The target is a tetratricopeptide repeat protein from Rothia.

Target sequence: MAEPNKPLEQMSAQERYNLGMSYFEEDRFDKAIKTWSTIRREEVDSKTYAWAQYNLGLAYDESGEIEQAITAWSRVHHNDDPKAYAWAQLNIGAAYYAQEDWEQAIAAWSNITRDDDPEAYARAQYNLGNTYKDQGNPKQAIKTWSNITRDDDPEAYARAQ

Starting binder: MTASERRRRRMRRRGERRVERLLELLDELEAAEDPEEREELREEIRKLWKRLEAMAYFYGGAEEAAAKFERLNR

Predicted structure:
């Protein structure tokens, strides 16, 4: 477990990123949030910033702060890092789905392509299919599930069968 | 451990915590007799269940939880 011996203002952005991860792994979500919130876009490359915002969203989500989680995940842009974007959109969709905001959930999950991340894509297609089924559109659900390949994600593929 | 493996581990932990909470809520529903309290618990269980569905992972206890909820929701 990491226990910092100096204040955050004396740490590099990468050190703060790593400290936030240590707090998160210890389920200290309020400290992870405080730490990761200090990381500014101009301090790091776009990939590091994208994953910092993604993780910040996870910490907010674990704390029950769902609107702040969505806000953090929405800061992840596709050209920052397509993989981080895919996973952020997956979680945004899940948050809207739990709120029964079907349109926003579908929109978020539809933003994800296989090229972004095959695993995130497969999960998004699975969730889209479930949503179409719940809306009483089983033909669209079947079509959507058929997009998933075993190579994308074997577990999602199996469940979609 | 790769970045992908760490992400999957974190997702598993999140799912496990939600299943534990779900099982706690099911125990509360089983013990509750007040119809208003029971409906509030059912609604909370449904919301939590939707979060688990959207995570697209199997977690220990999920099948038992589903069977119990079906019995209690009669």
């Amino acid at each position: 477990m990491a226990e910092p011996n100096k204040p955050l203002e004396q740490m590099s952005a990468q050190e703060r990123y790593n400290l936030g991860m240590s707090y998160f792994e210890e389920d200290r979500f309020d400290k992870a949030i405080k730490t990761w919130s200090t990381i500014r876009r101009e301090e790091v490359d776009s990939k590091t910033y994208a994953w910092a915002q993604y993780n910040l969203g996870l910490a907010y989500d674990e704390s029950g702060e769902i609107e702040q989680a969505i806000t953090a995940w929405s800061r992840v842009h596709h050209n920052d890092d397509p993989k981080a974007y895919a996973w952020a959109q997956l979680n945004i969709g899940a948050a809207y789905y739990a709120q029964e905001d079907w349109e926003q959930a579908i929109a978020a999950w539809s933003n994800i392509t296989r090229d972004d991340d095959p695993e995130a894509y497969a999960r998004a297609q699975y969730n889209l299919g479930n949503t179409y089924k719940d809306q009483g559109n089983p033909k669209q659900a079947i079509k959507t599930w058929s997009n998933i390949t075993r190579d994308d994600d074997p577990e999602a593929y199996a469940r979609a069968q | 451990m790769t970045a992908s493996e760490r992400r999957r581990r974190r997702m598993r932990r999140r799912g496990e915590r939600r299943v534990e909470r779900l099982l706690e809520l099911l125990d509360e529903l089983e013990a509750a007799e007040d119809p208003e309290e029971r409906e509030e618990l059912r609604e909370e269980i449904r919301k939590l269940w939707k979060r688990l569905e959207a995570m697209a992972y199997f977690y220990g206890g999920a099948e038992e939880a589903a069977a119990k909820f079906e019995r209690l929701n009669r």

Every structure and binding effect here is a computer prediction, not a measurement.

## Mutant 1: helix 2

With Lys47Phe/Lys50Leu, is binding tightened or loosened? Tightened, by the look of the prediction, so this becomes the running best. Binder Lys47 only grazes target Ala98, whereas Phe packs against it. Leu50 keeps target Tyr97 and Glu100, trading Trp102 for Ala98. This patch probably suits hydrophobic side chains, though the substitutions share the credit.

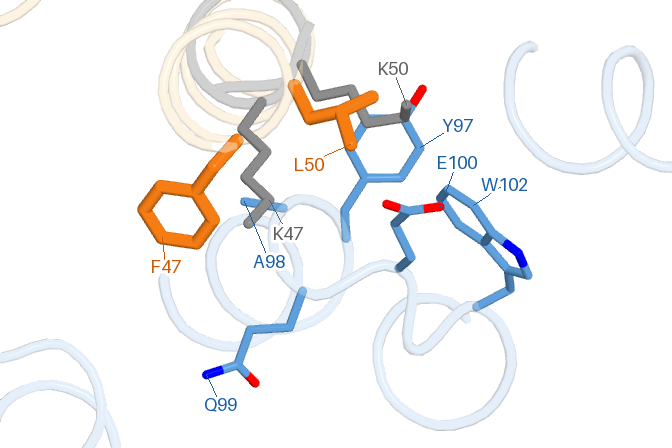
Lys47Phe/Lys50Leu near target Tyr97, Ala98 and Glu100, with old side chains gray, new ones orange and target residues blue. Here and below, any dashes link polar atoms that lie close in one sampled model; some don't hold up in repeat predictions, and the text doesn't count them.

## Mutant 2: helix 1 and the loop

Would you expect Ser4Arg/Ala56Tyr to help engagement? Yes, it is predicted to help, and both substitutions carry forward. Arg4 forms a salt bridge with target Glu119, where Ser had no stable partner. Tyr56 gives up Ala's packing on target Arg123 and Tyr126 and merely brushes Asp61, making the new charge pair the likelier benefit.

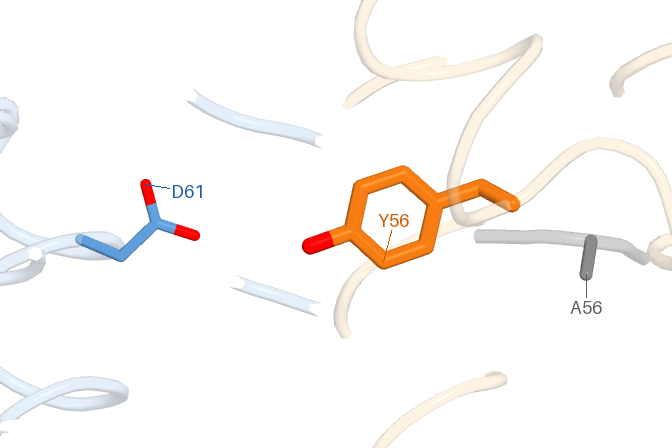
Ala56Tyr near target Asp61, with the old binder laid onto the new pose.

## Mutant 3: helix 1

Does Arg10Lys/Arg18Lys strengthen or weaken the complex? It greatly weakens the modelled complex and is dropped. Lys10 still pairs with target Glu25 but leaves Phe24, while Lys18 holds target Glu62 but loses Asp61. Charge is preserved, so arginine's broader tip may matter, though these losses hardly explain so large a fall.

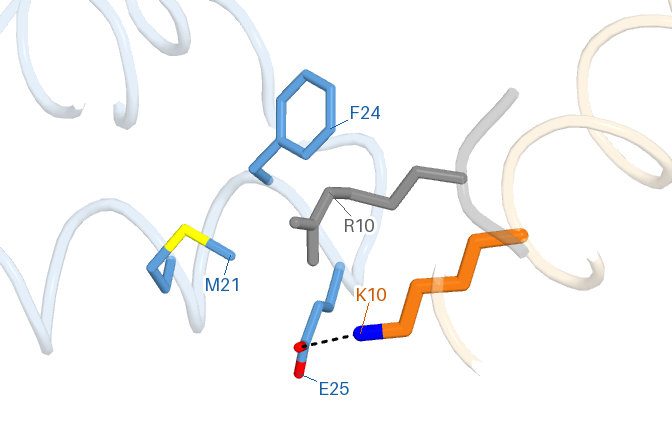
Arg10Lys beside target Met21, Phe24 and Glu25.

## Mutant 4: helices 1 and 3

Does Arg7Tyr/Arg8Trp/Arg13Gly/Glu63Ile tighten or loosen binding? Predicted binding is far looser, with no reliable pose. In the running best, binder Arg7 lies against target Trp87, while Arg8, Arg13 and Glu63 pair with target Glu119, Glu25/Asp27 and Arg159, respectively. Removing those charges together is a plausible cause, and glycine may also destabilize the helix.

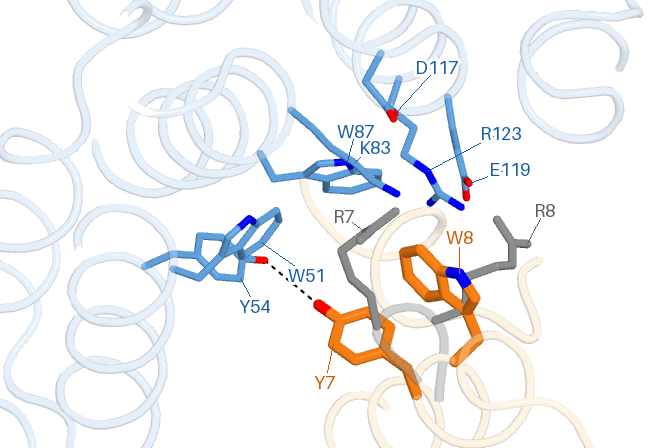
Arg7Tyr/Arg8Trp near target Trp87, Glu119 and Arg123.

## Mutant 5: helices 2 and 3

Should Arg51Met/Ala54Pro/Glu63Ile help the binder engage? No, it should hinder engagement severely, and the model finds no convincing placement. Binder Ala54 normally nestles against target Ala94, Tyr97 and Trp109, its backbone hydrogen-bonding to Asn127. Proline could distort that backbone, although the salt bridges from binder Arg51 to target Asp61 and binder Glu63 to target Arg159 also go.

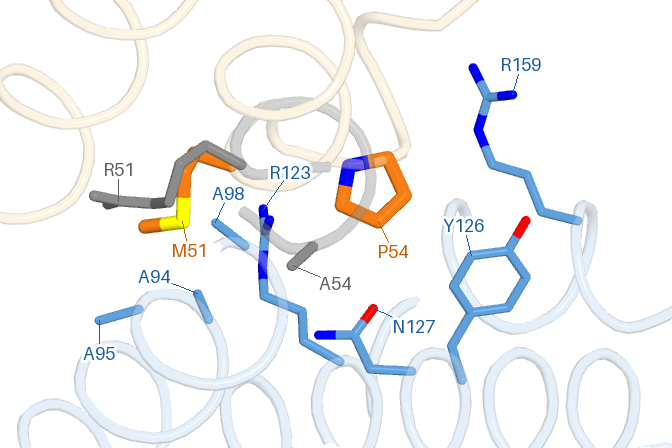
Arg51Met/Ala54Pro laid onto the earlier pose, near target Ala94, Ala98 and Asn127.

## Mutant 6: helix 1 and the loop

Is the complex stronger or weaker with Arg18Gln/Tyr56His? Neither, by prediction, so the running best stands. Gln18 forfeits salt bridges to target Asp61 and Glu62. Unlike Tyr, His56 packs against target Arg123 and Tyr126 and hydrogen-bonds to Asn127 and Arg159. The gain and loss may cancel.

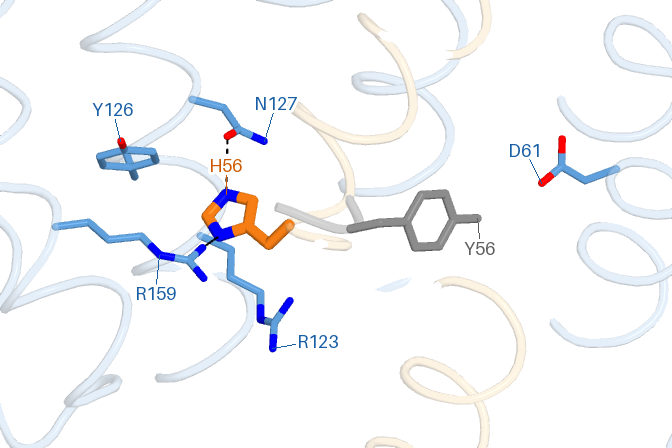
Tyr56His with target Asp61, Arg123, Tyr126, Asn127 and Arg159.

## Mutant 7: helices 1 and 3

With Arg9Glu/Lys68Tyr, is binding tightened or loosened? Sharply loosened in the prediction, which yields no trustworthy pose. Neither original residue has a lasting target contact here, so contacts do not explain this. Making the binder less positive may disfavor its approach to an acidic surface.

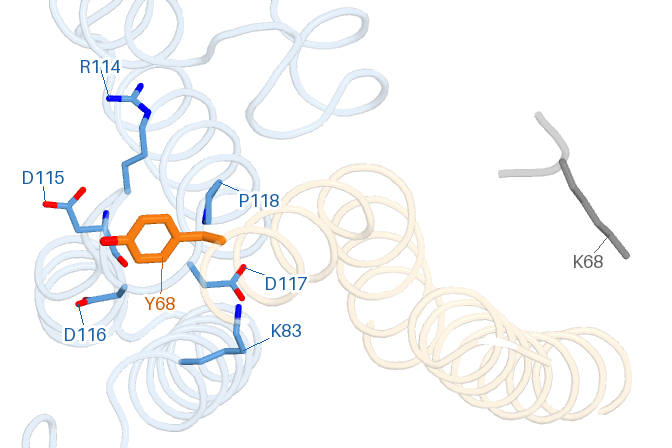
Lys68Tyr laid onto the earlier pose, with target Lys83, Asp115, Asp116 and Asp117.

## Mutant 8: helices 1 and 2 and the loop

Would you expect Arg8Asp/Arg51Gln/Phe58Ser to aid engagement? No, predicted engagement seems unaffected, and nothing carries forward. Asp8 loses the salt bridge to target Glu119, and Gln51 reduces the one with target Asp61 to a hydrogen bond. Ser58 surrenders Phe's broad packing around target Tyr126 and Arg159. Apparently these contacts can be spared.

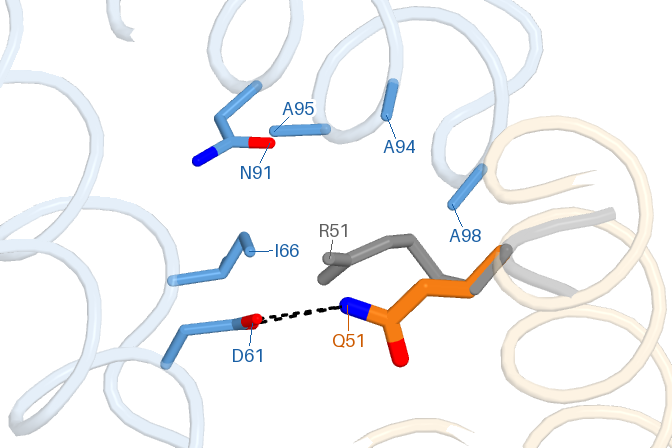
Arg51Gln near target Asp61, Ala94 and Ala98.

## Mutant 9: helix 2 and the loop

Does Leu50Ser/Phe58Glu strengthen or weaken the complex? It weakens the computed complex drastically, leaving no dependable pose. Ser is too small to replace Leu50 against target Tyr97 and Ala98. Since losing binder Phe58 was tolerated in mutant 8, suspicion falls on position 50, or on introducing Glu58 near target Glu155.

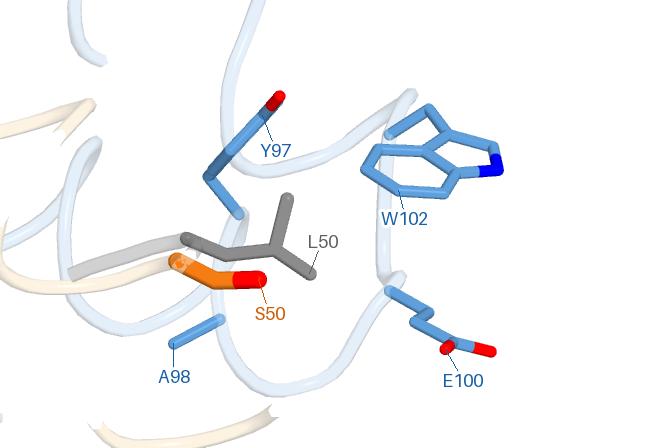
Leu50Ser beside target Tyr97, Ala98, Glu100 and Trp102.

## Mutant 10: helix 1 and the loop

Is binding tighter or looser with Arg10Glu/Tyr56Gln? Tighter, the model suggests, giving a new running best. Glu10 loses the salt bridge to target Glu25 but stays against Phe24. Where Tyr made little contact, Gln56 packs on target Arg123, Tyr126 and Arg159 and hydrogen-bonds to Asn127, Arg159 and the Arg123 backbone. Its amide, both donor and acceptor, probably suits this polar site.

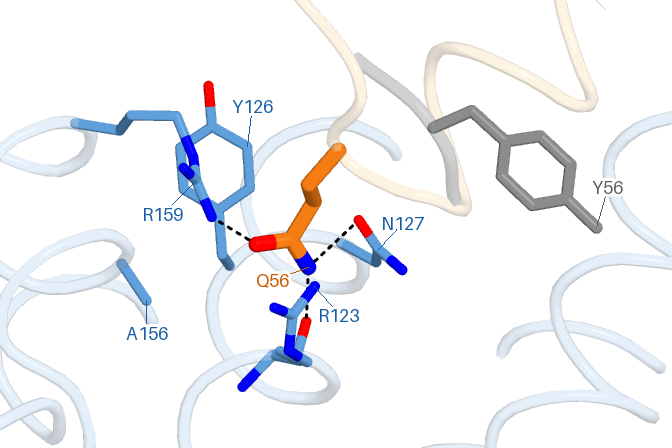
Tyr56Gln with target Arg123, Tyr126, Asn127 and Arg159, the old binder laid onto the new pose.

## Mutant 11: helices 1 and 2 and the loop

Should Arg7Tyr/Leu50Tyr/Gln56Asp help engagement? No, it should hinder it badly, with no credible pose predicted. Binder Arg7 had been lying against target Trp51 and Trp87. Tyr50 may crowd target Tyr97, and the shorter Asp56 lacks Gln's side-chain hydrogen-bond donor. Any of the substitutions could be responsible.

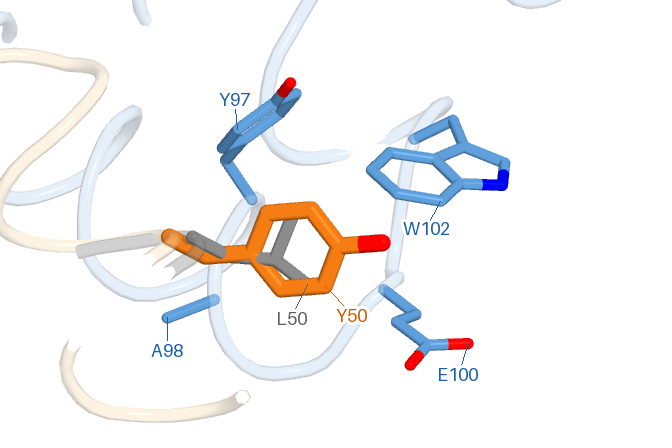
Leu50Tyr beside target Tyr97, Ala98, Glu100 and Trp102.

## Mutant 12: helices 1 and 2

Does Arg21Lys/Arg51Leu/Glu53Lys strengthen or weaken the complex? It strengthens the predicted complex and becomes the running best. Leu51 exchanges a salt bridge with target Asp61 for packing on Ala94 as well as Ala98, a sensible match for small nonpolar residues. Lys53 preserves the hydrogen bond to target Tyr97 and may better suit nearby Asp134. Binder position 21 has no steady partner either way.

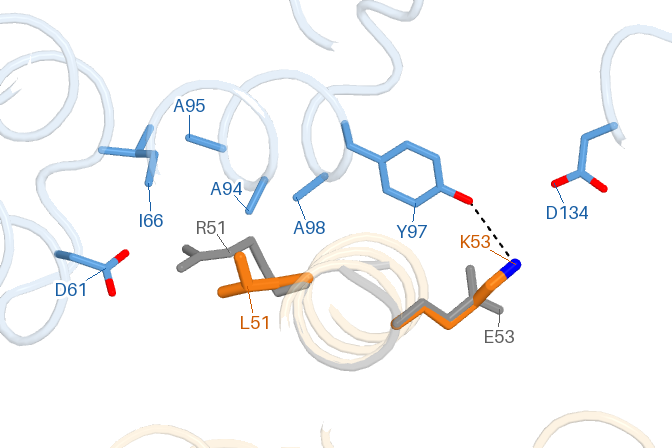
Arg51Leu/Glu53Lys near target Ala94, Tyr97, Ala98 and Asp134.

## Mutant 13: helix 1 and the loop

With Arg9Leu/Arg17Lys/Gln56Arg, is binding tightened or loosened? Greatly loosened, according to the model. Binder Arg9 now pairs with target Glu25, which Leu cannot do. Lys17 keeps target Asp27 but loses Glu62. Arg56 gives up Gln's hydrogen bonds and brings positive charge close to target Arg123, probably compounding the losses.

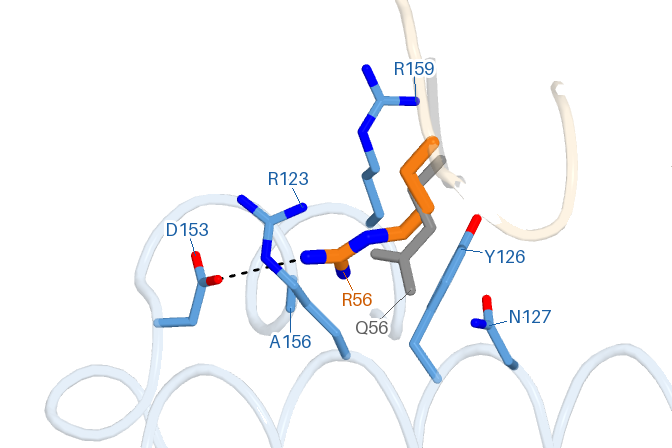
Gln56Arg near target Arg123, Tyr126, Asn127 and Arg159.

## Mutant 14: across the binder

Would you expect Met11Ile/Asp34Ser/Glu43Lys/Asn73Thr to help engagement? Yes, the prediction says it should, and all are retained. Ile11 keeps Met's packing on target Trp87 but loses Arg123, and the other positions have no persistent target contacts. Contacts leave the gain unexplained, though a more positive binder may suit this acidic target.

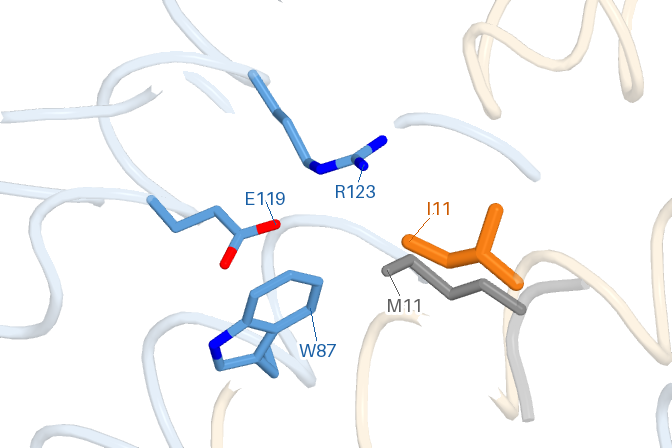
Met11Ile near target Trp87, Glu119 and Arg123.

## Mutant 15: helices 1 and 2

Is the complex strengthened or weakened by Arg9Lys/Ala54Thr? Weakened, in the model, so the running best stays. Lys9 loses the salt bridge to target Glu25, and neighboring binder residues 7, 10 and 14 also shed contacts. Thr54 retains Ala's packing and its backbone bond to target Asn127. Position 9 is thus the likelier cause, though Thr's bulk could shift the fit.

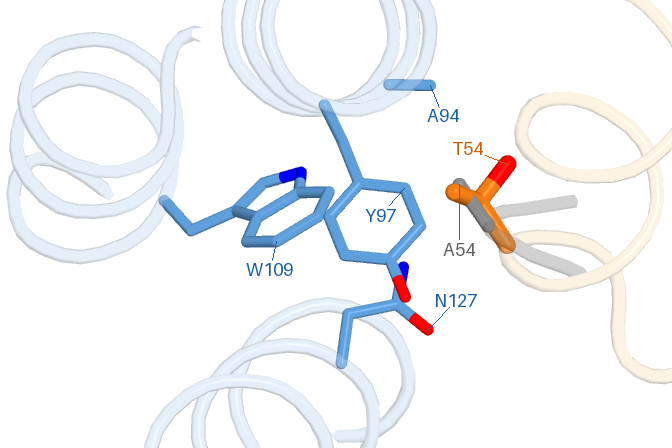
Ala54Thr with target Ala94, Tyr97, Trp109 and Asn127.

## Mutant 16: helices 1 and 2

Does Arg18Ile/Leu51Tyr tighten or loosen binding? Seemingly neither, as computed, and it is not kept. Ile18 abandons target Asp61 and Glu62. Tyr51 preserves Leu's packing on target Ala94 and Ala98, reaches Ile66 and hydrogen-bonds to Asp61, perhaps compensating.

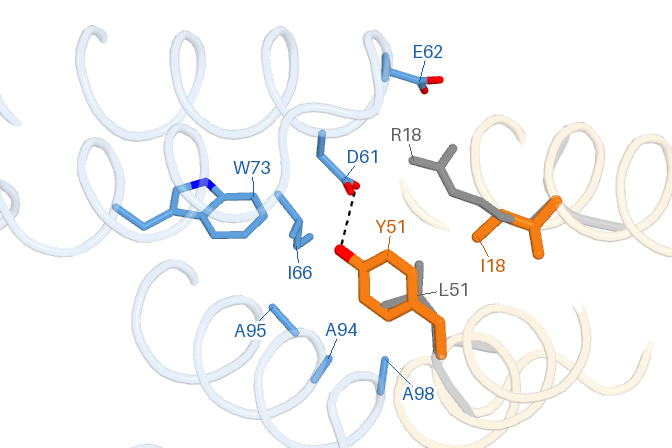
Arg18Ile/Leu51Tyr near target Asp61, Glu62, Ile66 and Ala98.

## What the target favors

Mutant 14 is the overall best, predicted to bind far better than the start. It combines the substitutions of mutants 1, 2, 10, 12 and 14.

Final binder: MTARERRRREIRRRGERRVEKLLELLDELEAAESPEEREELRKEIRFLWLLLKAMQYFYGGAEEAAAKFERLTR

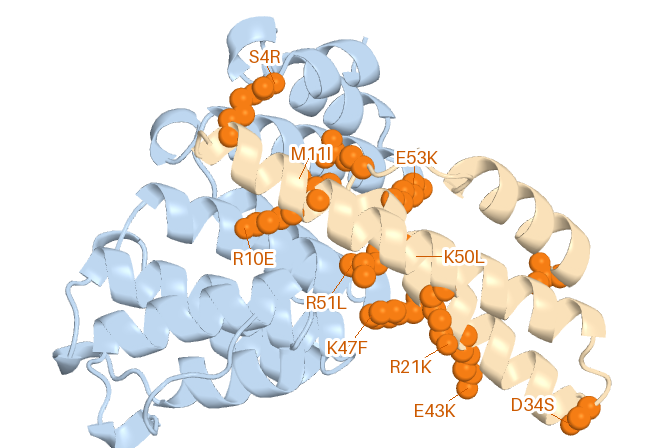
The final complex, with the target pale blue, the binder pale orange and side chains that differ from the start as orange spheres.

The predictions favor arginines along binder helix 1: positions 4 and 8 facing target Glu119, and 9, 13, 14, 17 and 18 facing Glu25, Asp27, Asp61 and Glu62. Binder Arg7 and Ile11 cover target Trp87, while Glu10 hydrogen-bonds to target Tyr54.

On helix 2, they favor hydrophobic Phe47, Leu50 and Leu51 around target Ala98, a small Ala54 against target Trp109, and Lys53 paired with target Asp134. In the loop, neutral, polar Gln56 suits target Asn127 and Arg159. Binder positions 8, 18, 51 and 58 allow some variation.

Since substitutions always came in groups, the cautions are inferences. The predictions argue against replacing binder Arg7 or Arg9, swapping helix 1's contacting arginines for lysine, Ser or Tyr at 50, Pro or Thr at 54, and a charge of either sign at 56.